Mutating an antibody Fv against a GntR-type helix-turn-helix protein

The target is an HTH gntR-type domain-containing protein from Actinomycetes, possibly a single domain of it: MEFNPTRPKWAQIAEDIRRRIESGEYPPNHLISEVKMEQEYNVARNTVRKVTAALRKDGLIVTTPGMGSFVAARET

The starting design is an antibody Fv: VH: QVQLVQSGAEVKKPGASVKVSCKASGYTSTRYQIHWVRQAPGQGLEWMGYIYRSSGYTKYNEKFKGKATMTSDTSASTAYMELSSLRSDDTAVYYCARSAVIAGAMKYWGQGTTVTVSS VL: DIVMTQSPSTLSASVGDRVTITCKASQSVNNGLAWYQQKPGKAPKLLISDKDKLASGVPSRFSGSGSGTEFTLTISSLQPDDFATYFCQQYSYSGYTFGQGTKLEIK

This is the structural model for those sequences.
Amino acid sequence: MEFNPTRPKWAQIAEDIRRRIESGEYPPNHLISEVKMEQEYNVARNTVRKVTAALRKDGLIVTTPGMGSFVAARET
Amino acid sequence: QVQLVQSGAEVKKPGASVKVSCKASGYTSTRYQIHWVRQAPGQGLEWMGYIYRSSGYTKYNEKFKGKATMTSDTSASTAYMELSSLRSDDTAVYYCARSAVIAGAMKYWGQGTTVTVSS
Amino acid sequence: DIVMTQSPSTLSASVGDRVTITCKASQSVNNGLAWYQQKPGKAPKLLISDKDKLASGVPSRFSGSGSGTEFTLTISSLQPDDFATYFCQQYSYSGYTFGQGTKLEIK
Repeated sequence: MEFNPTRPKWAQIAEDIRRRIESGEYPPNHLISEVKMEQEYNVARNTVRKVTAALRKDGLIVTTPGMGSFVAARET
Repeated sequence: QVQLVQSGAEVKKPGASVKVSCKASGYTSTRYQIHWVRQAPGQGLEWMGYIYRSSGYTKYNEKFKGKATMTSDTSASTAYMELSSLRSDDTAVYYCARSAVIAGAMKYWGQGTTVTVSS
Repeated sequence: DIVMTQSPSTLSASVGDRVTITCKASQSVNNGLAWYQQKPGKAPKLLISDKDKLASGVPSRFSGSGSGTEFTLTISSLQPDDFATYFCQQYSYSGYTFGQGTKLEIK
């Protein structure tokens, strides 16, 4: 993706991933791979860690130690 | 029990602005969305946008960009919606409503705030 | 944006009737569809979530069905308390679109 240089890259990536989760492109239990994000967005691991932290704060993903980060289940 | 309590009715003149509040009570989580929904007199429901309670991230219905501004005060558990440059066709009842952050229905609704714009 | 179209716009019925209200989406919305009831001067009340899940405290005479682009709300035996306006709403996509409403009136 093309980044706006006046805004942090991690924030723009978080918005793109939020959009994918909210649209259903990334369904519940979809793996949010840090390696894939590094490759897809061409960014460093520290940037990816900021992305996942922001998504976790909003309840969009759940991280299980040793397993990874996954799109959260729907609350009913 | 979850409750959403909105600020009282407002009467405004064209060109003014108004800020409606929506105070949440009865829960400890901040992981939900607050939506704003408009209903003009005798009309249906119209989604205006939402705000994430936790981060303040907003998404607007394109129709209301530039008209509505949604904000959140996390410490007060209160969401706000400000309408600018009011016109007579902004006369409506404005609701806040809560959903879960992932594809959730609007389970909890505020009582509505009537905004009347007249000269 | 996804357009939600309800039919009919107005429905006249008698107590005890079975009534059906239809909601059609311009694109598939799968399970992210809700139904709301609204009475004059009141906030909408959630009836059905996820196309067919009855909300807590809602009478069992209300039911939802459908898939893809076409959904129905059914009231199996109309009661006096059921005369109201009904809205469908999609939430499968972040656009959160309401139908235009169906007014259910006493015949």

All structures and outcomes here are computed predictions, untested by experiment. Numbering runs sequentially along each chain. Antibody residues are marked HC (heavy chain) or LC (light chain), and unmarked residues belong to the target.

The starting design sits mainly on its heavy chain. In CDR-H2, HC Y50 and HC Y52 hydrogen-bond to E22, HC S54 and HC S55 hydrogen-bond to D58, and HC Y57 lies against the helical residues E15 and R18. HC R31 rests on D58 and G59, while CDR-H3 covers I21, L60, A72 and R74. LC Y93 touches S23.

Mutant 1. HC Y52H replaces a tyrosine that bonds to E22 and touches R18, D58 and L60, while LC S92H replaces a serine grazing S23. The mutant comes out behind in the prediction. No reliable pose emerges, but histidine may be too short to span the tyrosine's partners.

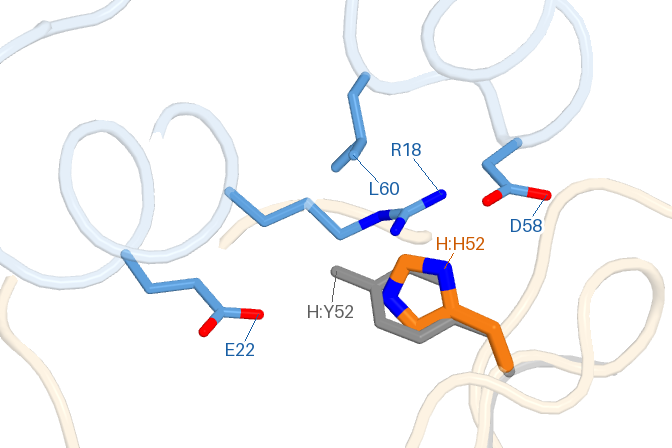
HC Y52H near R18, E22, D58 and L60, with the old side chain gray, the new one orange and target residues blue. The close-ups each come from a single predicted structure, whose polar contacts are dashed; the text goes by what most predictions agree on, which may be fewer bonds.

Mutant 2. HC S54H and HC Y57D alter a hydrogen-bond partner of D58 and the ring lying on E15 and R18. Computed binding goes down, and the pose is uncertain. Histidine may crowd D58, and aspartate may be repelled by E15.

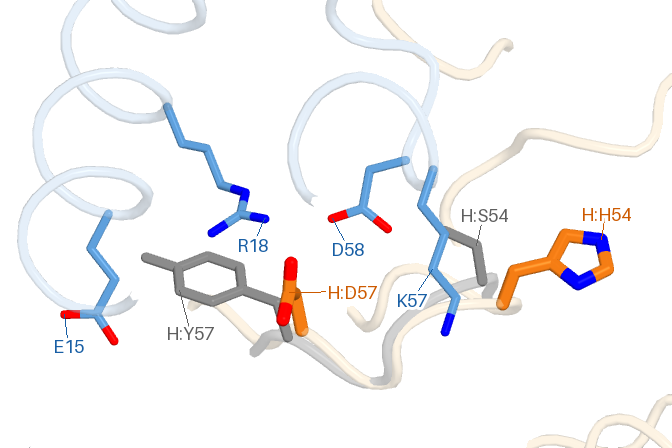
HC S54H and HC Y57D beside E15, R18, K57 and D58.

Mutant 3. HC Y50H and HC Y57W exchange the tyrosine bonded to E22 and the one covering E15 and R18 for other aromatics. The result is a predicted loss, with no dependable placement. Aromatic character alone seems insufficient at one or both sites.

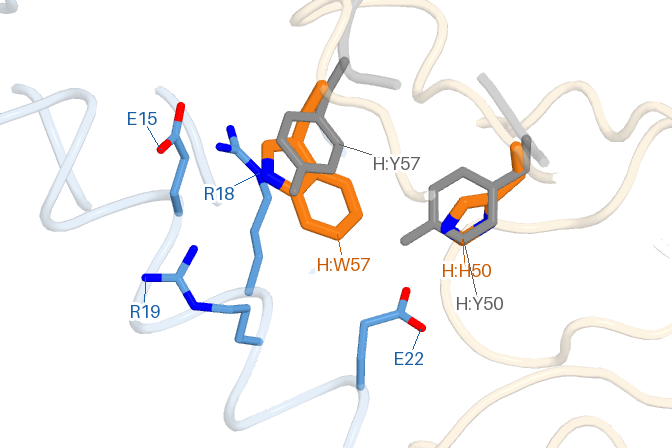
HC Y50H and HC Y57W with E15, R18, R19 and E22.

Mutant 4. HC A100G and LC S92R change residues that only brush E75 and S23, respectively. The modelled interface improves, and this becomes the working design. HC G100 still skims E75, while LC R92 settles against S23 despite the like charge of nearby R74. HC S55 gains contact with K57, HC I102 with R74 and HC A103 with E22, although HC Y52 lets go of R18, E22 and L60. Arginine's reach or glycine's flexibility could underlie the shift.

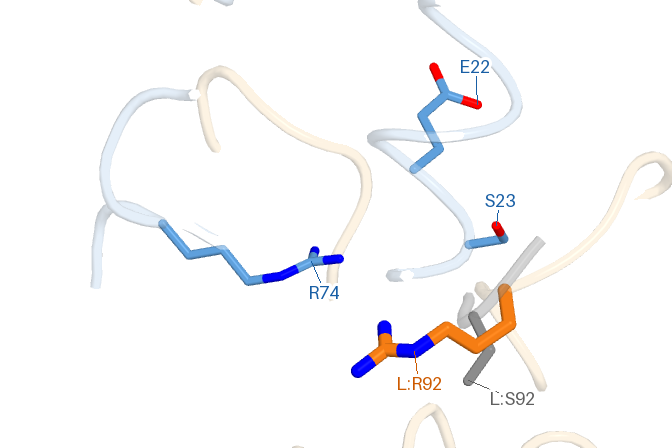
LC S92R near E22, S23 and R74.

Mutant 5. HC R31Q removes an arginine that bonds to the K57 backbone and touches D58, and HC I102Q removes an isoleucine resting on I21 and R74. The pair is expected to reduce affinity sharply. New contacts cannot be assigned, but a polar amide probably suits the hydrophobic I21 poorly.

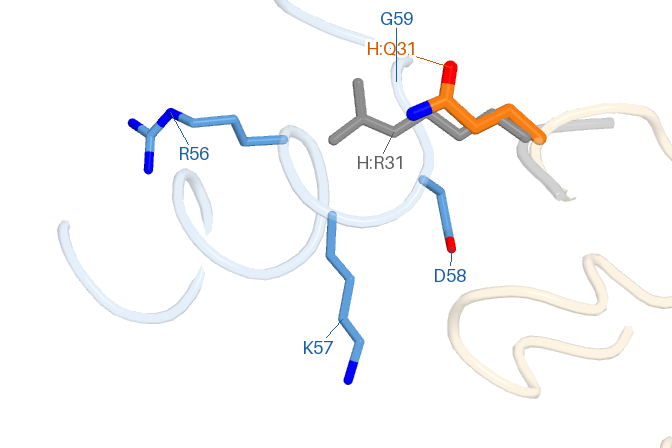
HC R31Q beside R56, K57, D58 and G59.

Mutant 6. HC S54G deletes a hydroxyl bonded to D58, and HC K107R changes a residue without lasting target contact. Computed binding drops steeply, leaving no trustworthy pose. The missing hydroxyl is the simpler explanation, though an indirect effect on CDR-H3 is possible.

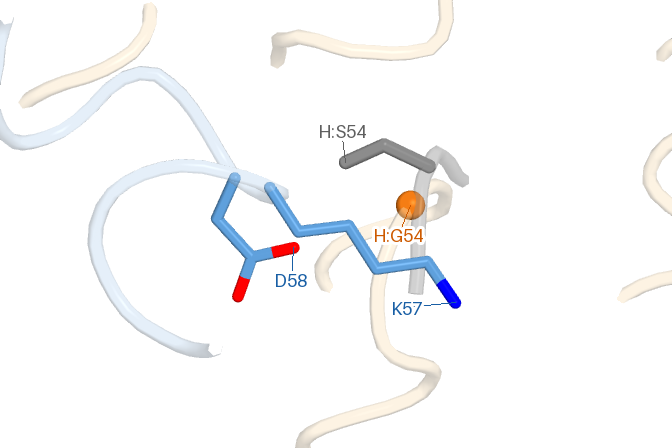
HC S54G next to K57 and D58.

Mutant 7. HC Y57F takes the hydroxyl off the ring at E15 and R18, while HC G100Y enlarges the glycine that skims E75. The mutant falls far behind in the prediction, and its placement is unresolved. Tyrosine may distort CDR-H3, or the lost hydroxyl may matter.

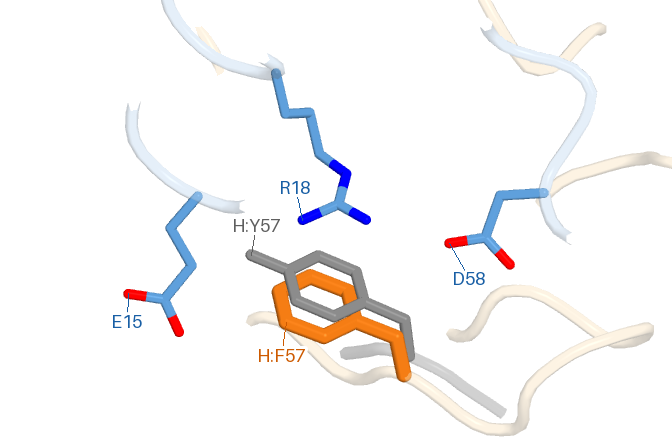
HC Y57F with E15, R18 and D58.

Mutant 8. HC S54N and HC S55T enlarge both serines that bond to D58, the second of which also touches K57. A large predicted loss follows. With no firm pose to inspect, one can only infer that this turn has little room around the carboxylate.

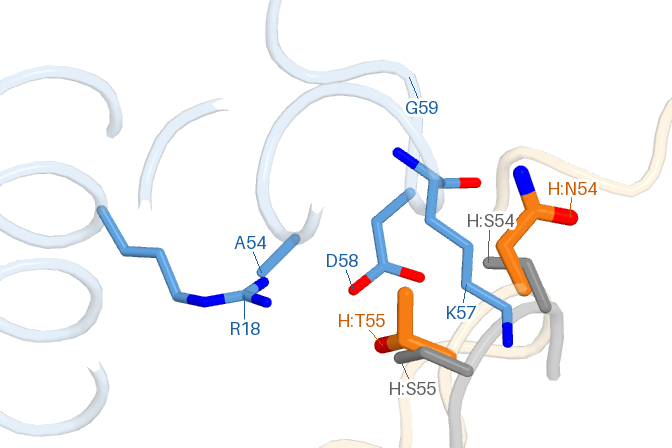
HC S54N and HC S55T near K57, D58 and G59.

Mutant 9. HC Y57W widens the ring on E15 and R18, and HC A103Y replaces an alanine that touches E22 and bonds through its backbone to R74. The modelled interface deteriorates badly and loses its defined pose. Added bulk at either site may hold the surfaces apart.

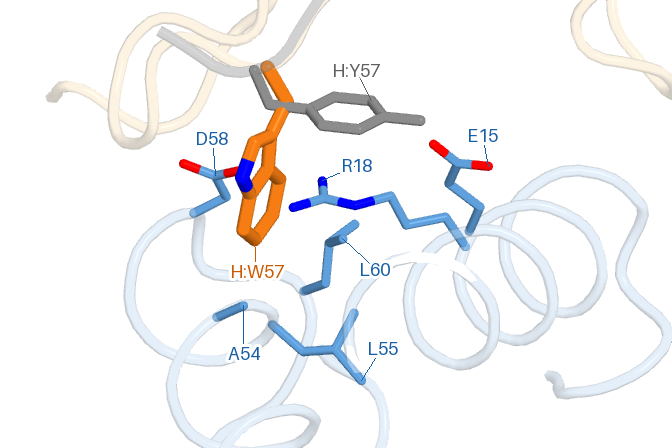
HC Y57W among E15, R18, D58 and L60.

Mutant 10. HC Y50L and HC Y57L replace the tyrosine bonded to E22 and the one against E15 and R18. Computed binding goes far down. The new arrangement is uncertain, but leucine offers neither a hydroxyl nor a flat face, which probably contributes.

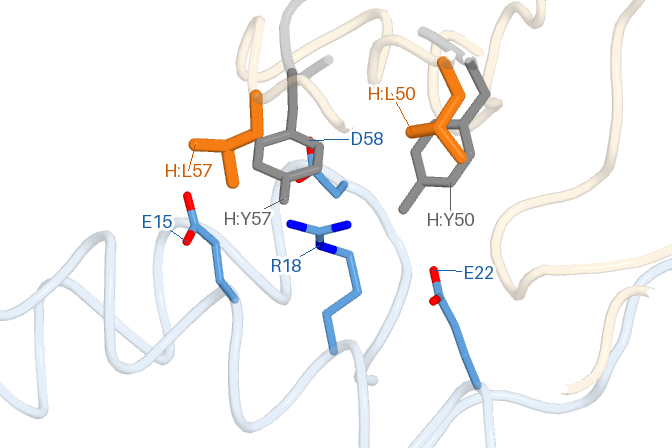
HC Y50L and HC Y57L beside E15, R18 and E22.

Mutant 11. HC S99A and LC N30K change two residues with no persistent hold on the target. Together they are expected to enhance affinity, and both enter the working design. HC A99 stays clear of the target, and LC K30 just reaches S23. HC I102 picks up L60, A72 and a backbone bond to R74, as HC V101 leaves L60 and HC A103 loses its bond to R74. A resettled CDR-H3 may help, as may extra positive charge near acidic target residues.

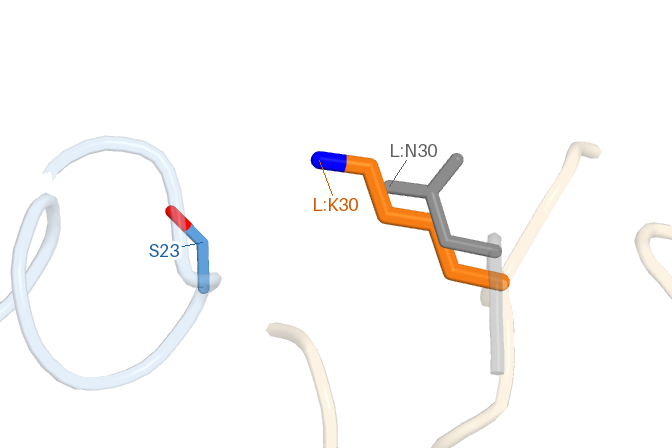
LC N30K near S23.

Mutant 12. HC I102V shortens the residue touching I21, E22, L60, A72 and R74, while LC R92G removes an arginine now bonded to the S23 backbone. The mutant comes out behind in the prediction. HC V102 keeps only I21, L60 and A72, and LC G92 hardly reaches S23. LC Y93 also leaves S23, and LC Y96 loses a hydrogen bond to E22. The smaller side chains apparently loosen the grip around E22 and S23.

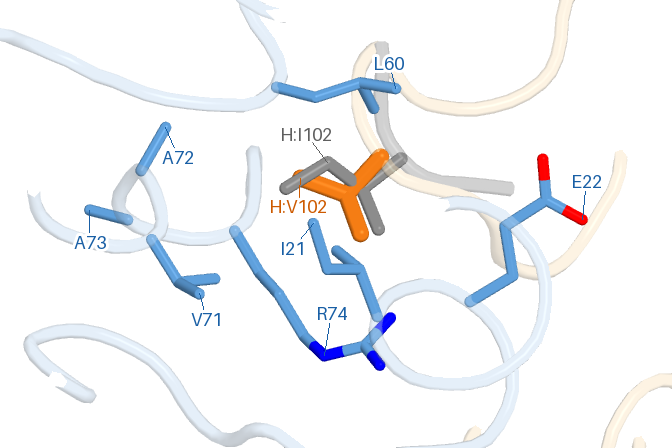
HC I102V among I21, E22, L60, A72 and R74.

Mutant 13. HC R31F replaces the arginine lying along K57, D58 and G59, and HC I102A trims the isoleucine on the patch around I21 and L60. The predicted loss is severe, and no credible pose remains. Phenylalanine's ring cannot replace the hydrogen bond to K57, and alanine likely leaves the patch underfilled.

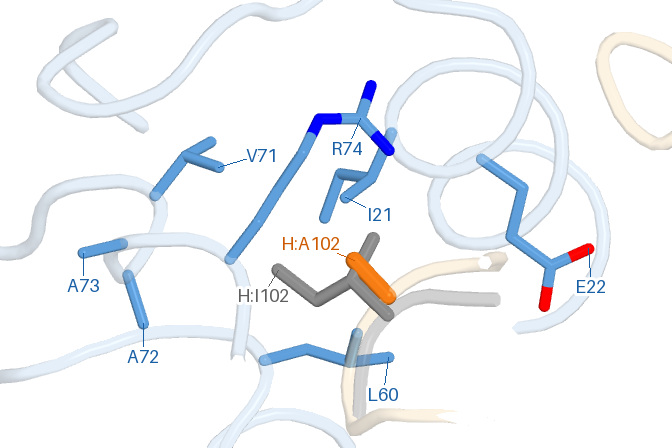
HC I102A with I21, E22, L60, A72 and R74.

Mutant 14. HC Y50S shortens a partner of E22, and HC Y57E substitutes an acid for the ring on E15 and R18. Computed binding falls greatly. Contacts are unresolved, but serine may not reach E22, and glutamate may repel E15.

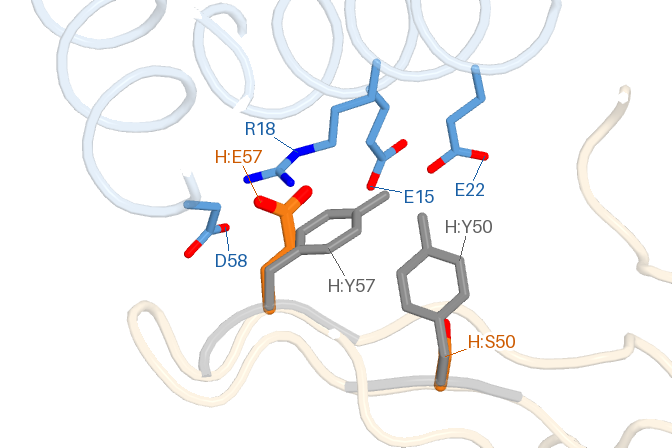
HC Y50S and HC Y57E near E15, R18 and E22.

Mutant 15. HC R31E replaces the arginine along K57, D58 and G59, and HC Y52E the tyrosine on D58 and L60. The modelled interface deteriorates markedly, with no settled pose. Repulsion between the new carboxylates and D58 is a plausible cause.

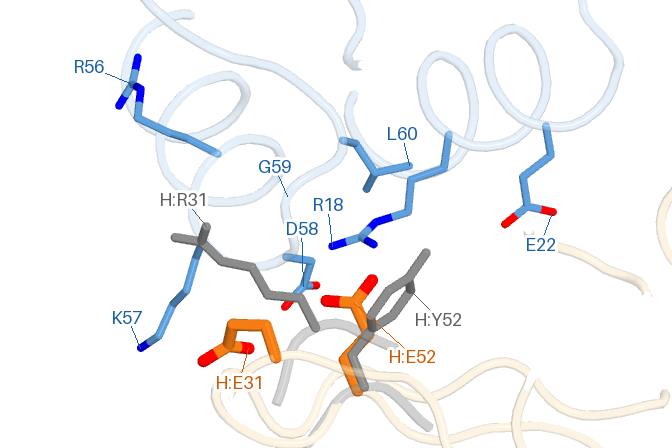
HC R31E and HC Y52E around E22, K57, D58 and L60.

Mutant 16. HC S54Q lengthens a serine bonded to D58, and HC I102R replaces the isoleucine against I21, L60 and R74. This is expected to reduce affinity greatly. Although the pose is unreliable, glutamine may overshoot D58, and arginine would bring charge to a hydrophobic patch beside R74.

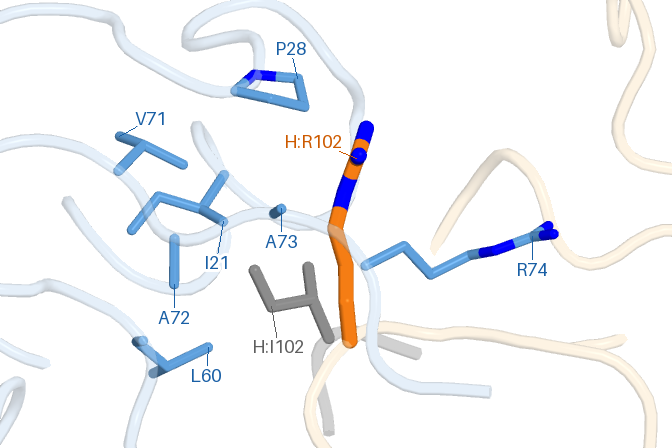
HC I102R beside I21, L60, A72 and R74.

Mutant 17. LC K51S and LC G95P alter residues that make no regular contact with the target. The result is a predicted gain, and both join the working design. Neither new residue engages the target, but HC K59 forms a salt bridge with E22 and LC K30 bonds to the S23 backbone. The backbone bond to R74 returns from HC I102 to HC A103, HC I102 leaves A72, and HC Q33 loses a bond to E22. The effect appears indirect, perhaps through proline stiffening CDR-L3.

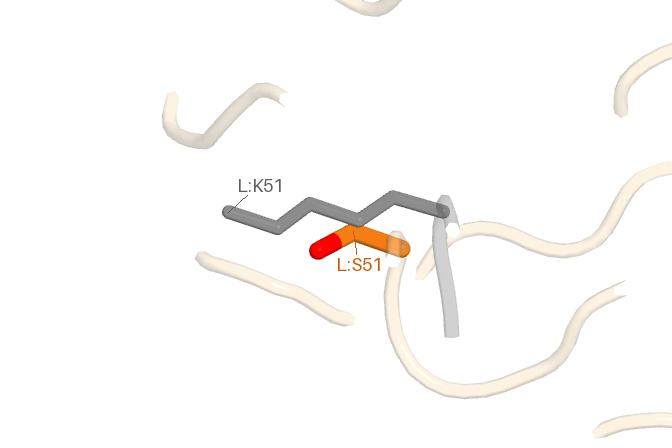
LC K51S, with no target residue close enough to draw.

Mutant 18. HC S54K replaces a serine bonded to D58, and HC Y57A removes the ring from E15 and R18. The mutant ends far behind in the prediction, without a clear pose. Lysine may be too long despite its complementary charge, and alanine probably leaves the helix uncovered.

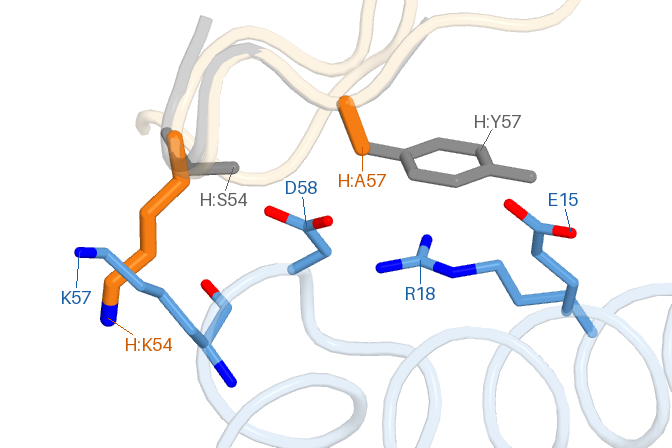
HC S54K and HC Y57A with E15, R18, K57 and D58.

The best design overall is mutant 17, carrying HC S99A, HC A100G, LC N30K, LC K51S, LC S92R and LC G95P. It comes out far ahead of the start in the prediction, with moderate confidence in its modelled interface. Its sequence is: VH: QVQLVQSGAEVKKPGASVKVSCKASGYTSTRYQIHWVRQAPGQGLEWMGYIYRSSGYTKYNEKFKGKATMTSDTSASTAYMELSSLRSDDTAVYYCARAGVIAGAMKYWGQGTTVTVSS VL: DIVMTQSPSTLSASVGDRVTITCKASQSVKNGLAWYQQKPGKAPKLLISDSDKLASGVPSRFSGSGSGTEFTLTISSLQPDDFATYFCQQYRYSPYTFGQGTKLEIK

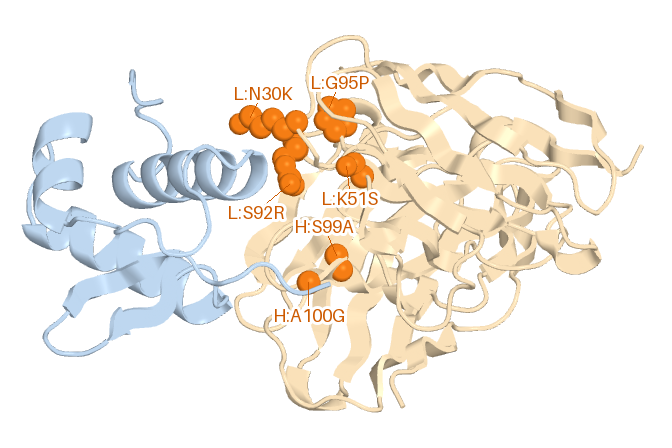
The final complex, with the target pale blue, the antibody pale orange and side chains that differ from the start as orange spheres.

The predictions favor a binder that surrounds two target carboxylates and fills the hydrophobic patch around I21 and L60. Since every mutant changes two residues, preferences at single positions remain inferences. D58 is best served by the small hydroxyl side chains of HC S54 and HC S55, flanked by HC R31 and HC Y52. E22 takes hydrogen bonds from HC Y50 and LC Y96 and a countercharge from HC K59. HC Y57 supplies a ring for E15 and R18, while the branched HC V101 and HC I102 cover L60 and I21, with small residues on either side.

The predicted gains come from the margins of this core, in pairs that include smaller residues within CDR-H3, long basic LC side chains near S23 and a proline in CDR-L3. The predictions disfavor replacing the CDR-H2 serines or tyrosines that meet the target, placing acids near D58, shrinking HC I102 or making it polar, and adding bulky rings around it.